Student: What does the starting design look like, and how does it sit?

Tutor: It is a 67-residue minibinder against a response regulator transcription factor from a Chloroflexota bacterium. Every structure and outcome here comes from computation, not from measured binding.

Student: These are the sequences.

Target: MPPLHILILARIPLVREGLRALLADERDFQVTALAPSDEMIDDILAQEPDALLLDVQVLEHAGWKLLDELRRALPTLTTLVVGDSAHDRRVARALTLGARGYLLRETSAEEMAHALRAAHSGIIALDPQIAATLLDIVHANESSREENETGADDLIEPLSERELDVLRLMTRGLANKQIASELFITEHTVKFHIRAILGKLGAANRTEAVTLGLQKGLVSL

Starting binder: SIFYANLSSDGALLIFDDKNGERRELVYPTVEEFKAAFDKARSQTDDELVFDLSDFFIAAFPEAWNQ

Computed backbone of the complex, before any changes:
């Protein structure tokens, strides 16, 4: 297998050589490290790299549009940004502009090499702190079980106007696709509302939600 | 450890460390199920970063996302 050509761009020599050294023992990599120039896109084109490891300070000096320009000029180039912090809006900006991942300078050599290989294959690679926010959101879908609006509370309930609209159409026996058409929303949005209705009513399934809605007087035939 | 994500017409695969530090895989068998997880998460938070991450997946996997 031919080696992956990794191009490193970093303004600060210590950062540039540090990143080169981290990857030096990877036998499947060919690593080139350059300082940024006024002709950066031409320099990158001339190197013909498989992946670009781009220090965040290059973006701060040259402008963040560089990522979008690279995506357009070199659509097969994989770019990973290396930053100094996981806790700022620069991470979100890099990802939105076309970076396939965001790593920290303190990322271990092994993990950086794995991230480069994964990103070259089309898989997104993210620093765990960024992913932790995403994972909390996904885990909330799986582990959140207690939003039960306790029975002591009045039934004046927390179903939104849109949720009531969906529940009424469920009571008429419409399928999700038909509900979506009737309300001028997507089937995806209908499924979201149905899940919310199930949670708020404490129903295990759609049929139980309809039954409870009728019993509680939230909807009528 | 680094979070990995892939999205294709066959759904989504996430590789991550759970709350106990164990390496896990989470599979959404369809793109629509993955999108539903994001929609639910957005309804439970007003964090702008969550919105930006949705735009990231749209930008990174446009063909799969538009299935």
């Amino acid at each position: 297998m031919p080696p992956l050509h990794i191009l490193i761009l970093a303004r600060i020599p210590l950062v540039r050589e540090g990143l080169r050294a981290l990857l030096a023992d990877e036998r499947d990599f060919q690593v080139t490290a350059l300082a940024p120039s006024d002709e950066m896109i031409d320099d990158i084109l001339a190197q013909e790299p498989d992946a670009l490891l781009l220090d965040v300070q290059v973006l701060e000096h040259a402008g963040w549009k560089l990522l979008d320009e690279l995506r357009r000029a070199l659509p097969t180039l994989t770019t990973l940004v290396v930053g100094d912090s996981a806790h700022d809006r620069r991470v979100a900006r890099a990802l939105t502009l076309g970076a396939r991942g965001y790593l920290l300078r303190e990322t271990s050599a092994e993990e950086m090499a794995h991230a480069l290989r994964a990103a070259h294959s089309g898989i997104i690679a993210l620093d765990p702190q960024i992913a932790a926010t995403l994972l909390d959101i996904v885990h909330a879908n799986e582990s959140s079980r207690e939003e039960n609006e306790t029975g002591a509370d009045d039934l004046i309930e927390p179903l939104s106007e849109r949720e009531l609209d969906v529940l009424r159409l469920m009571t008429r026996g419409l399928a999700n696709k038909q509900i979506a058409s009737e309300l001028f929303i997507t089937e995806h949005t209908v499924k979201f509302h149905i899940r919310a209705i199930l949670g708020k009513l404490g129903a295990a399934n759609r049929t139980e939600a309809v039954t409870l809605g009728l019993q509680k007087g939230l909807v009528s035939l | 450890s680094i979070f990995y994500a892939n999205l294709s017409s066959d759904g989504a695969l996430l590789i991550f460390d759970d709350k106990n530090g164990e390496r896990r895989e989470l599979v959404y068998p369809t793109v629509e199920e993955f999108k539903a997880a994001f929609d639910k998460a957005r309804s439970q938070t007003d964090d702008e970063l969550v919105f930006d991450l949705s735009d990231f997946f749209i930008a990174a996997f446009p063909e799969a996302w538009n299935q």

Tutor: Residues we mention numbered above 67 are the target's; the rest are the binder's. The binder's first strand pairs with a target strand, Phe3 and Ala5 making backbone hydrogen bonds to Leu126 and Ile124. Its second helix lays Leu53, Phe56 and Phe57 against a hydrophobic patch including Leu95, Ile124 and Leu134. This design is our initial reference.

Student: What happens with p.Asn6Asp + p.Ala60Glu?

Tutor: The variant comes out behind in the prediction, with no reliable pose. In the reference, Asn6 touches target Ile123, while Ala60 touches Ile124 and hydrogen-bonds through its backbone to Arg100. Charges may be unwelcome beside those isoleucines.

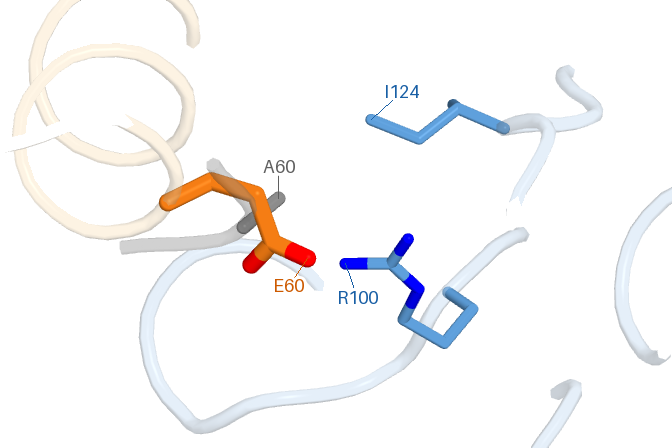
Here p.Ala60Glu appears near Arg100 and Ile124, with the old side chain gray, the new one orange and target residues blue. Each close-up shows one of several predicted models, with close polar atoms joined by dashes; the text goes by what most predictions agree on, which may be fewer bonds.

Student: And p.Tyr4Trp + p.Leu26Arg?

Tutor: Predicted affinity decreases. Tyr4 lies against target Ala115, Ala118, Ile123 and Ala125, and Leu26 against Glu142. Tryptophan may fit that surface poorly, but the variant's placement is too uncertain to tell.

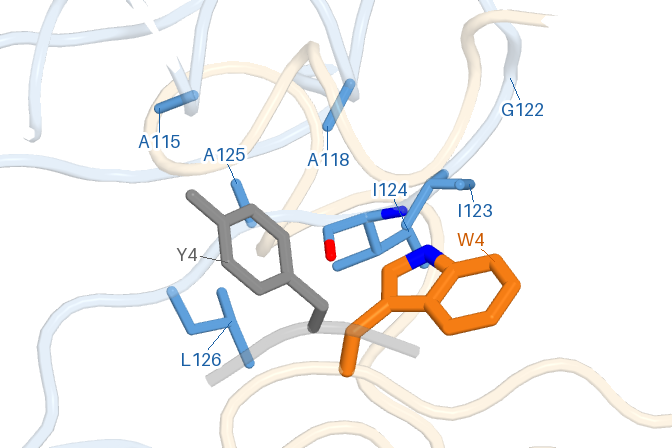
The p.Tyr4Trp site is shown with Ala115, Ala118, Ile123 and Ala125.

Student: What about p.Ala36Glu + p.Ala60Trp?

Tutor: It falls behind in the prediction and finds no dependable pose. Ala36 has no lasting target contact, so suspicion falls on replacing little Ala60, beside Ile124, with something of quite different size.

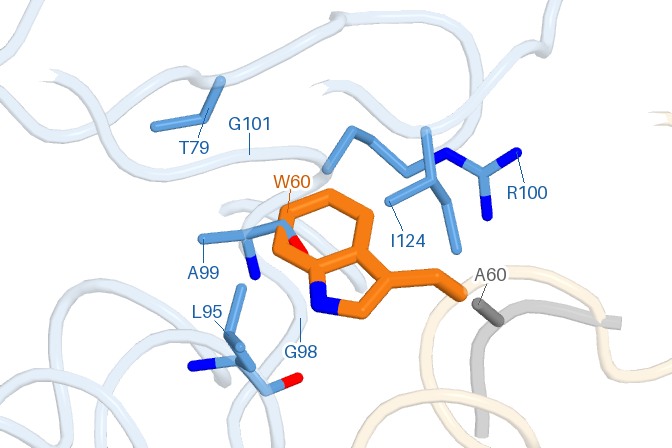
The view shows p.Ala60Trp near Leu95, Arg100 and Ile124.

Student: How does p.Ile2Leu + p.Ala59Val fare?

Tutor: Predicted affinity drops, and the docking is unresolved. Ile2 rests on target Glu111 and Ala125; Ala59 only grazes Arg71 and Thr96. Both mutations are mild, and these contacts don't explain the loss.

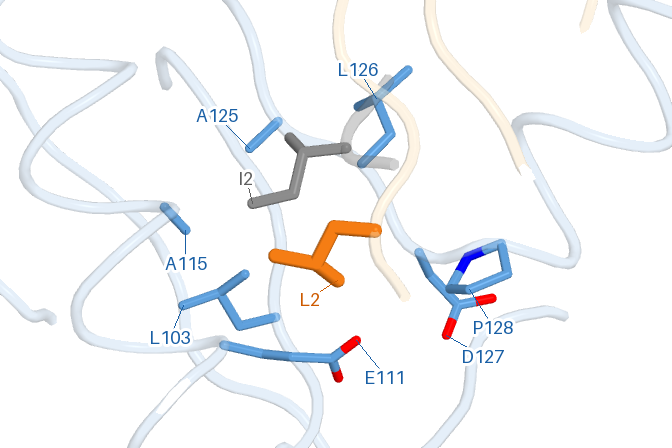
Glu111, Ala115 and Ala125 surround p.Ile2Leu.

Student: Take p.Tyr4Asp + p.Val50Tyr.

Tutor: That comes out behind in the prediction, without a trustworthy pose. Aspartate, like tryptophan, may not match Tyr4's fit on a nonpolar surface, though enlarging Val50 against target Ile137 could also matter.

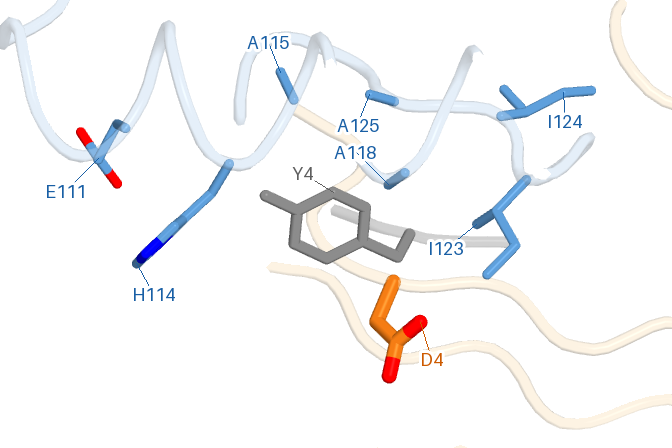
Here p.Tyr4Asp is drawn with Ala115, Ala118, Ile123 and Ala125.

Student: What does p.Phe16Gln + p.Asp39Glu do?

Tutor: Predicted affinity decreases, with no settled binding mode. Asp39 makes no consistent contact here, whereas Phe16 covers target Leu135 and His139. Losing that ring's fit is a plausible cause.

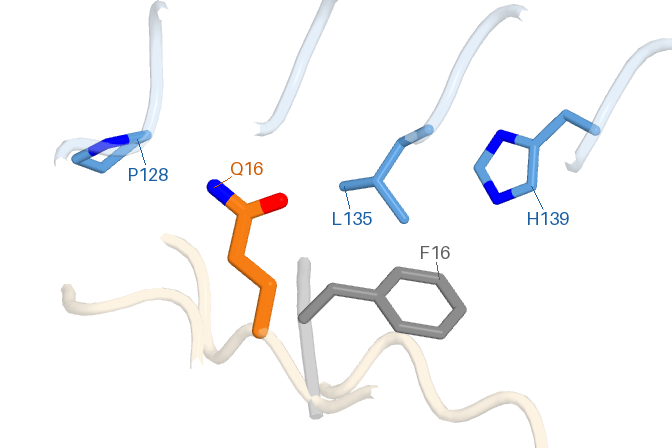
Leu135 and His139 accompany p.Phe16Gln.

Student: And p.Ser1Gly + p.Leu49Phe?

Tutor: Predicted affinity increases greatly, and both mutations enter the reference. Position 1 skims target Glu111 and Pro128 either way. Leu49 only brushes Ala92 and Thr133, but Phe49 settles against Val91 and Ala92, while Phe38 leaves Leu134. The added nonpolar contact may help, though neither mutation is tested alone.

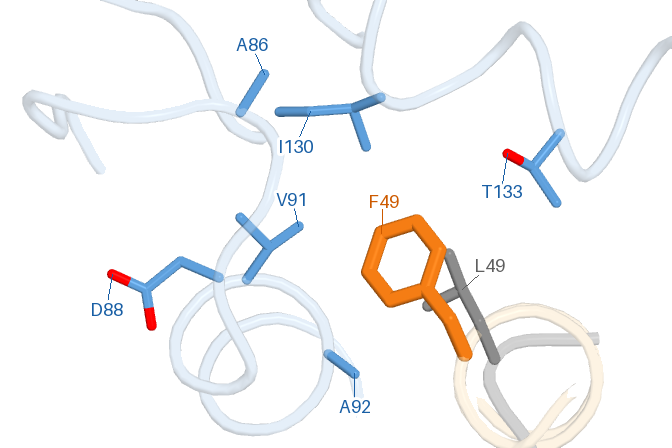
The p.Leu49Phe site is shown with Val91, Ala92 and Thr133.

Student: What about p.Leu53Val + p.Ala60Gly?

Tutor: It comes out far behind in the prediction, its placement uncertain. Valine may be too short to replace Leu53 on target Leu134, and glycine removes Ala60's methyl beside Ile124 while potentially loosening the helix.

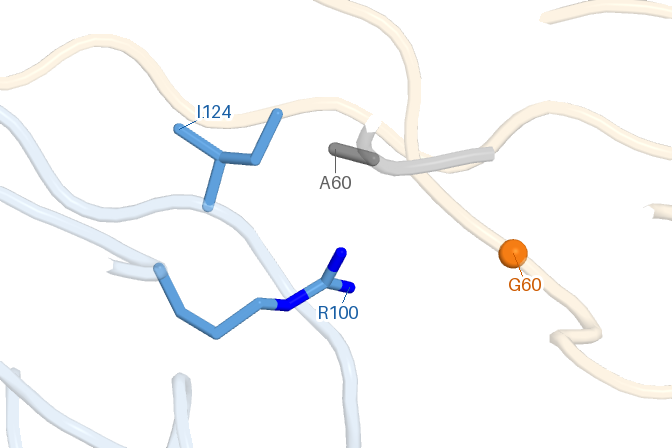
Arg100 and Ile124 are drawn around p.Ala60Gly.

Student: Consider p.Asp39Glu + p.Ala60Asp.

Tutor: Predicted affinity falls sharply, and no convincing pose emerges. In this reference Asp39 hydrogen-bonds to target His188, which a longer chain might disturb. Every replacement of Ala60 so far accompanies a loss, suggesting alanine suits this pose, but each has a partner mutation.

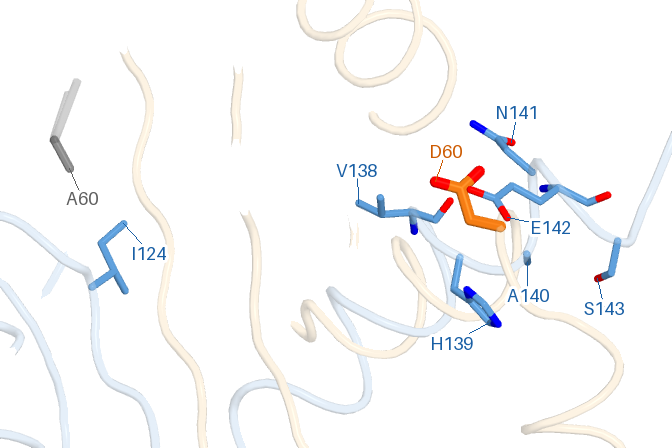
The view shows p.Ala60Asp with Ile124, His139 and Glu142.

Student: How about p.Phe3Leu + p.Phe51Tyr?

Tutor: The prediction puts it far behind, with no clear docking. Phe3 nestles among target Leu126, Ala131 and Leu135, and Phe51 meets Thr189, Phe192 and His193. Leucine offers less surface and tyrosine adds a polar hydroxyl; either might spoil the packing.

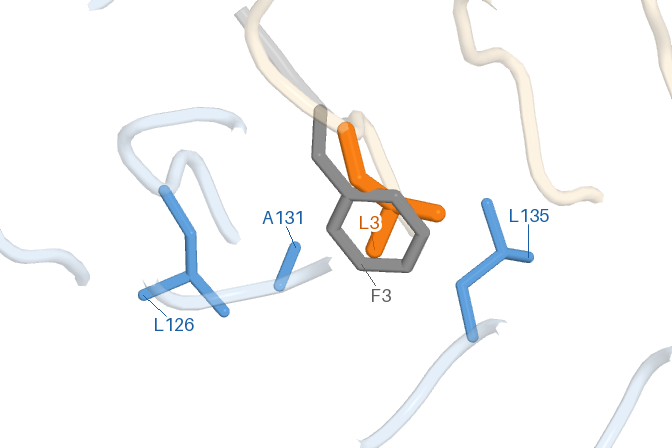
Leu126, Ala131 and Leu135 surround p.Phe3Leu.

Student: And p.Asp17Glu + p.Asp39Glu?

Tutor: Predicted affinity decreases steeply, leaving no credible pose. Asp17 scarcely reaches target Leu135, and Asp39 bonds to His188. Both charges are preserved, so length may matter, but the contacts say little about so large a loss.

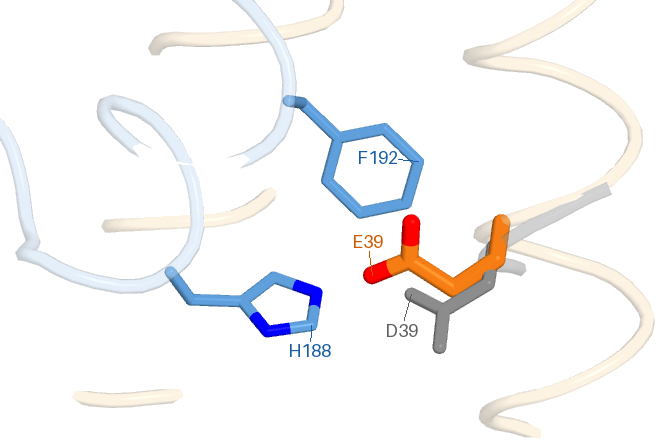
Here p.Asp39Glu appears with His188 and Phe192.

Student: What comes of p.Arg42His + p.Ser54Tyr?

Tutor: It lands far behind in the prediction. Arg42's hydrogen bond to target Thr189 gives way to His42 lying against Phe192, and Tyr54, like serine, holds no contact. Ile2 gains Leu126, but Val50 loses Thr133 and Phe57 loses Ile124, probably a poor exchange.

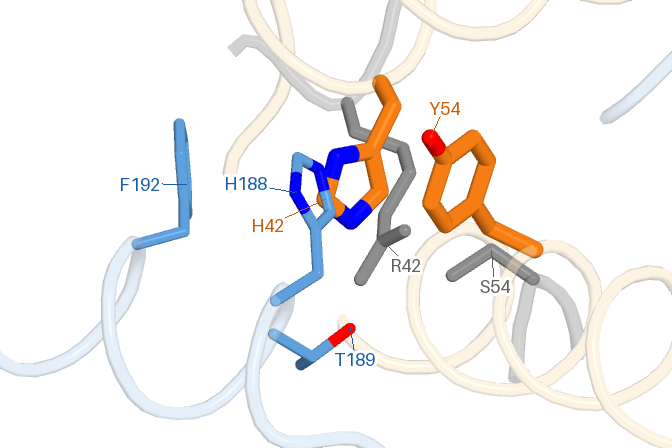
His188, Thr189 and Phe192 are drawn with p.Arg42His + p.Ser54Tyr.

Student: What about p.Arg23Glu + p.Ser54Ile?

Tutor: This comes out far ahead in the prediction and becomes the reference. Position 23 stays uninvolved, but Ile54 reaches target Leu134, which neither serine nor tyrosine does. The binder shifts: Leu7 meets Ile124, Phe38 regains Leu134, and Gln44 hydrogen-bonds to Asn141. Meanwhile Asp52 leaves Ala92, Phe61 leaves Ile124, and Ala60 loses its bond to Arg100. Better hydrophobic cover of Leu134 is a reasonable explanation, though Glu23 may contribute.

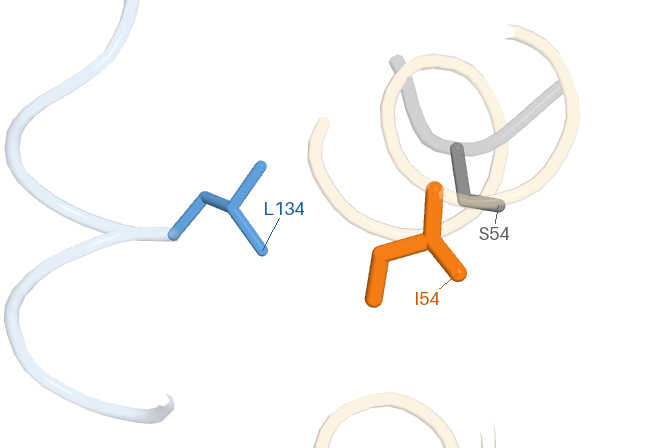
The p.Ser54Ile site is shown beside Leu134.

Student: How does p.Asn6Asp + p.Phe16Trp compare?

Tutor: Predicted affinity decreases greatly, and the pose becomes unreliable. Charge again replaces Asn6 beside target Ile123. Tryptophan, like glutamine, may also fail to reproduce Phe16's fit on Leu135 and His139.

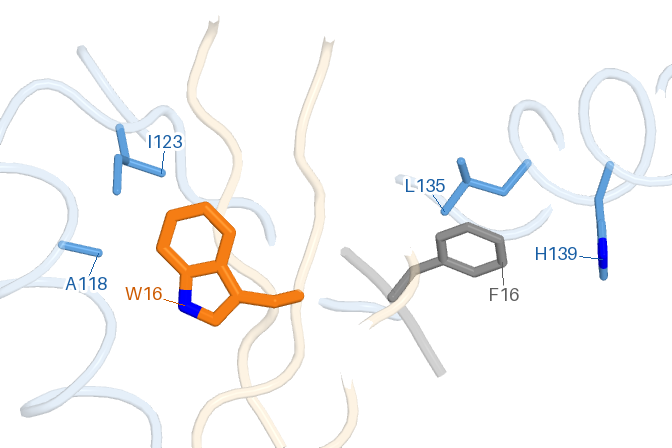
Ile123, Leu135 and His139 accompany p.Phe16Trp.

Student: And p.Leu53Ala + p.Phe57Tyr?

Tutor: It comes out far behind in the prediction. Leu53 and Phe57 both touch target Leu134, with Phe57 also reaching Ile124 and Leu126; neither replacement keeps a stable contact. The binder moves, bringing Ala41 onto Val138 but separating Leu7 from Ile124, Asp47 from His87 and Phe49 from Val91. A shorter chain and an added hydroxyl probably suit this greasy patch badly.

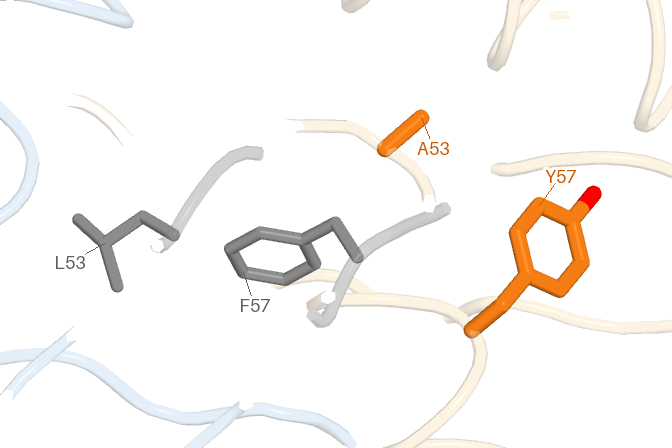
The view shows p.Leu53Ala + p.Phe57Tyr, with no target residue near enough to draw.

Student: Take p.Lys19Ser + p.Lys40Met.

Tutor: Predicted affinity is essentially unchanged, so the reference stays. Position 19 gives up a glancing touch on target Asp136, Met40 leans on Asn141 as lysine does, and Phe49 picks up Arg89. Neither lysine's charge seems essential.

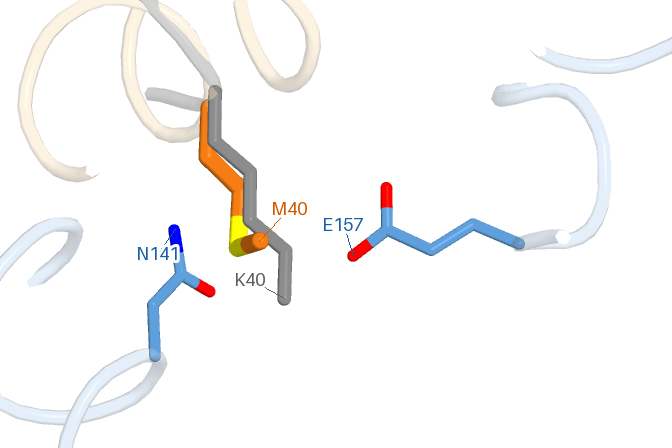
Asn141 and Glu157 are drawn near p.Lys40Met.

Student: What does p.Phe49Tyr + p.Leu53Met do?

Tutor: It comes out about level in the prediction and is not kept. Tyr49 retains phenylalanine's contacts with target His87, Asp88, Val91 and Ile130, adding hydrogen bonds to the backbone of Ala86 and Ile130. Met53 trades Leu134 for Val91, Ala92 and Leu95, while Phe57 loses Leu126. Gains and losses may cancel, and methionine seems to have the reach that valine and alanine lack.

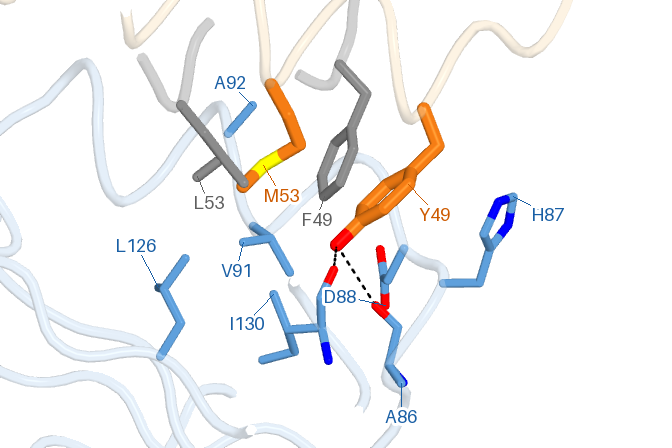
Ala86, Val91, Ala92 and Ile130 surround p.Phe49Tyr + p.Leu53Met.

Student: And p.Lys19Glu + p.Phe49Asp?

Tutor: Predicted affinity holds roughly steady, leaving the reference in place. Glu19 loses the faint contact with target Asp136, and Asp49 swaps the ring's packing for a hydrogen bond to Asp88's backbone. As the binder shifts, Tyr4 meets Ala115, Leu26 meets His139 and Val27 meets Phe192, while Asp47 releases His87. A ring at 49 thus appears dispensable here, perhaps because other contacts compensate.

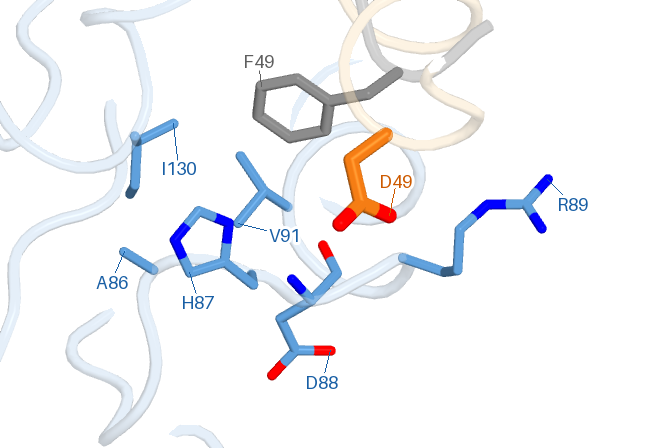
Here p.Phe49Asp appears with His87, Asp88, Val91 and Ile130.

Student: Which design is best overall?

Tutor: The one carrying p.Ser1Gly + p.Arg23Glu + p.Leu49Phe + p.Ser54Ile, far ahead of the start in the prediction and with a confidently modelled interface.

Final binder: GIFYANLSSDGALLIFDDKNGEERELVYPTVEEFKAAFDKARSQTDDEFVFDLIDFFIAAFPEAWNQ

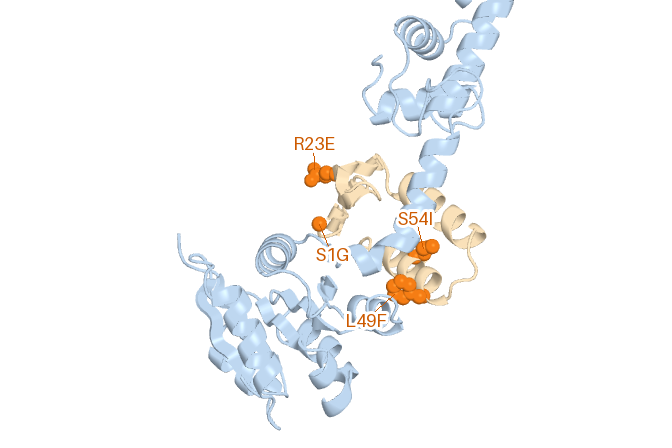
The whole complex shows the target in pale blue, the binder in pale orange and side chains changed from the start as orange spheres.

Student: So what does this target want from a binder?

Tutor: The predictions favor a strand paired with target Ile124 and Leu126 through binder positions 5 and 3, with Phe3, Tyr4 and Phe16 covering nearby, largely nonpolar surfaces. They also favor a hydrophobic helix face over Leu95, Ile124 and Leu134: leucine or methionine at 53, isoleucine at 54, and phenylalanine at 56 and 57. Around the edge, binder Tyr28, Gln44 and Asp47 hydrogen-bond to Glu142, Asn141 and His87, while Glu48 and Asp52 form salt bridges with Arg89. Positions 19, 40 and 49 tolerate different chemistries.

The predictions discourage shortening 53, adding a hydroxyl at 57, putting aspartate at 6, lengthening Asp39, or replacing the rings at 3, 4 and 16. Replacing Ala60 also fares badly in the earlier poses. Because the mutations come in pairs, each of these preferences remains an inference.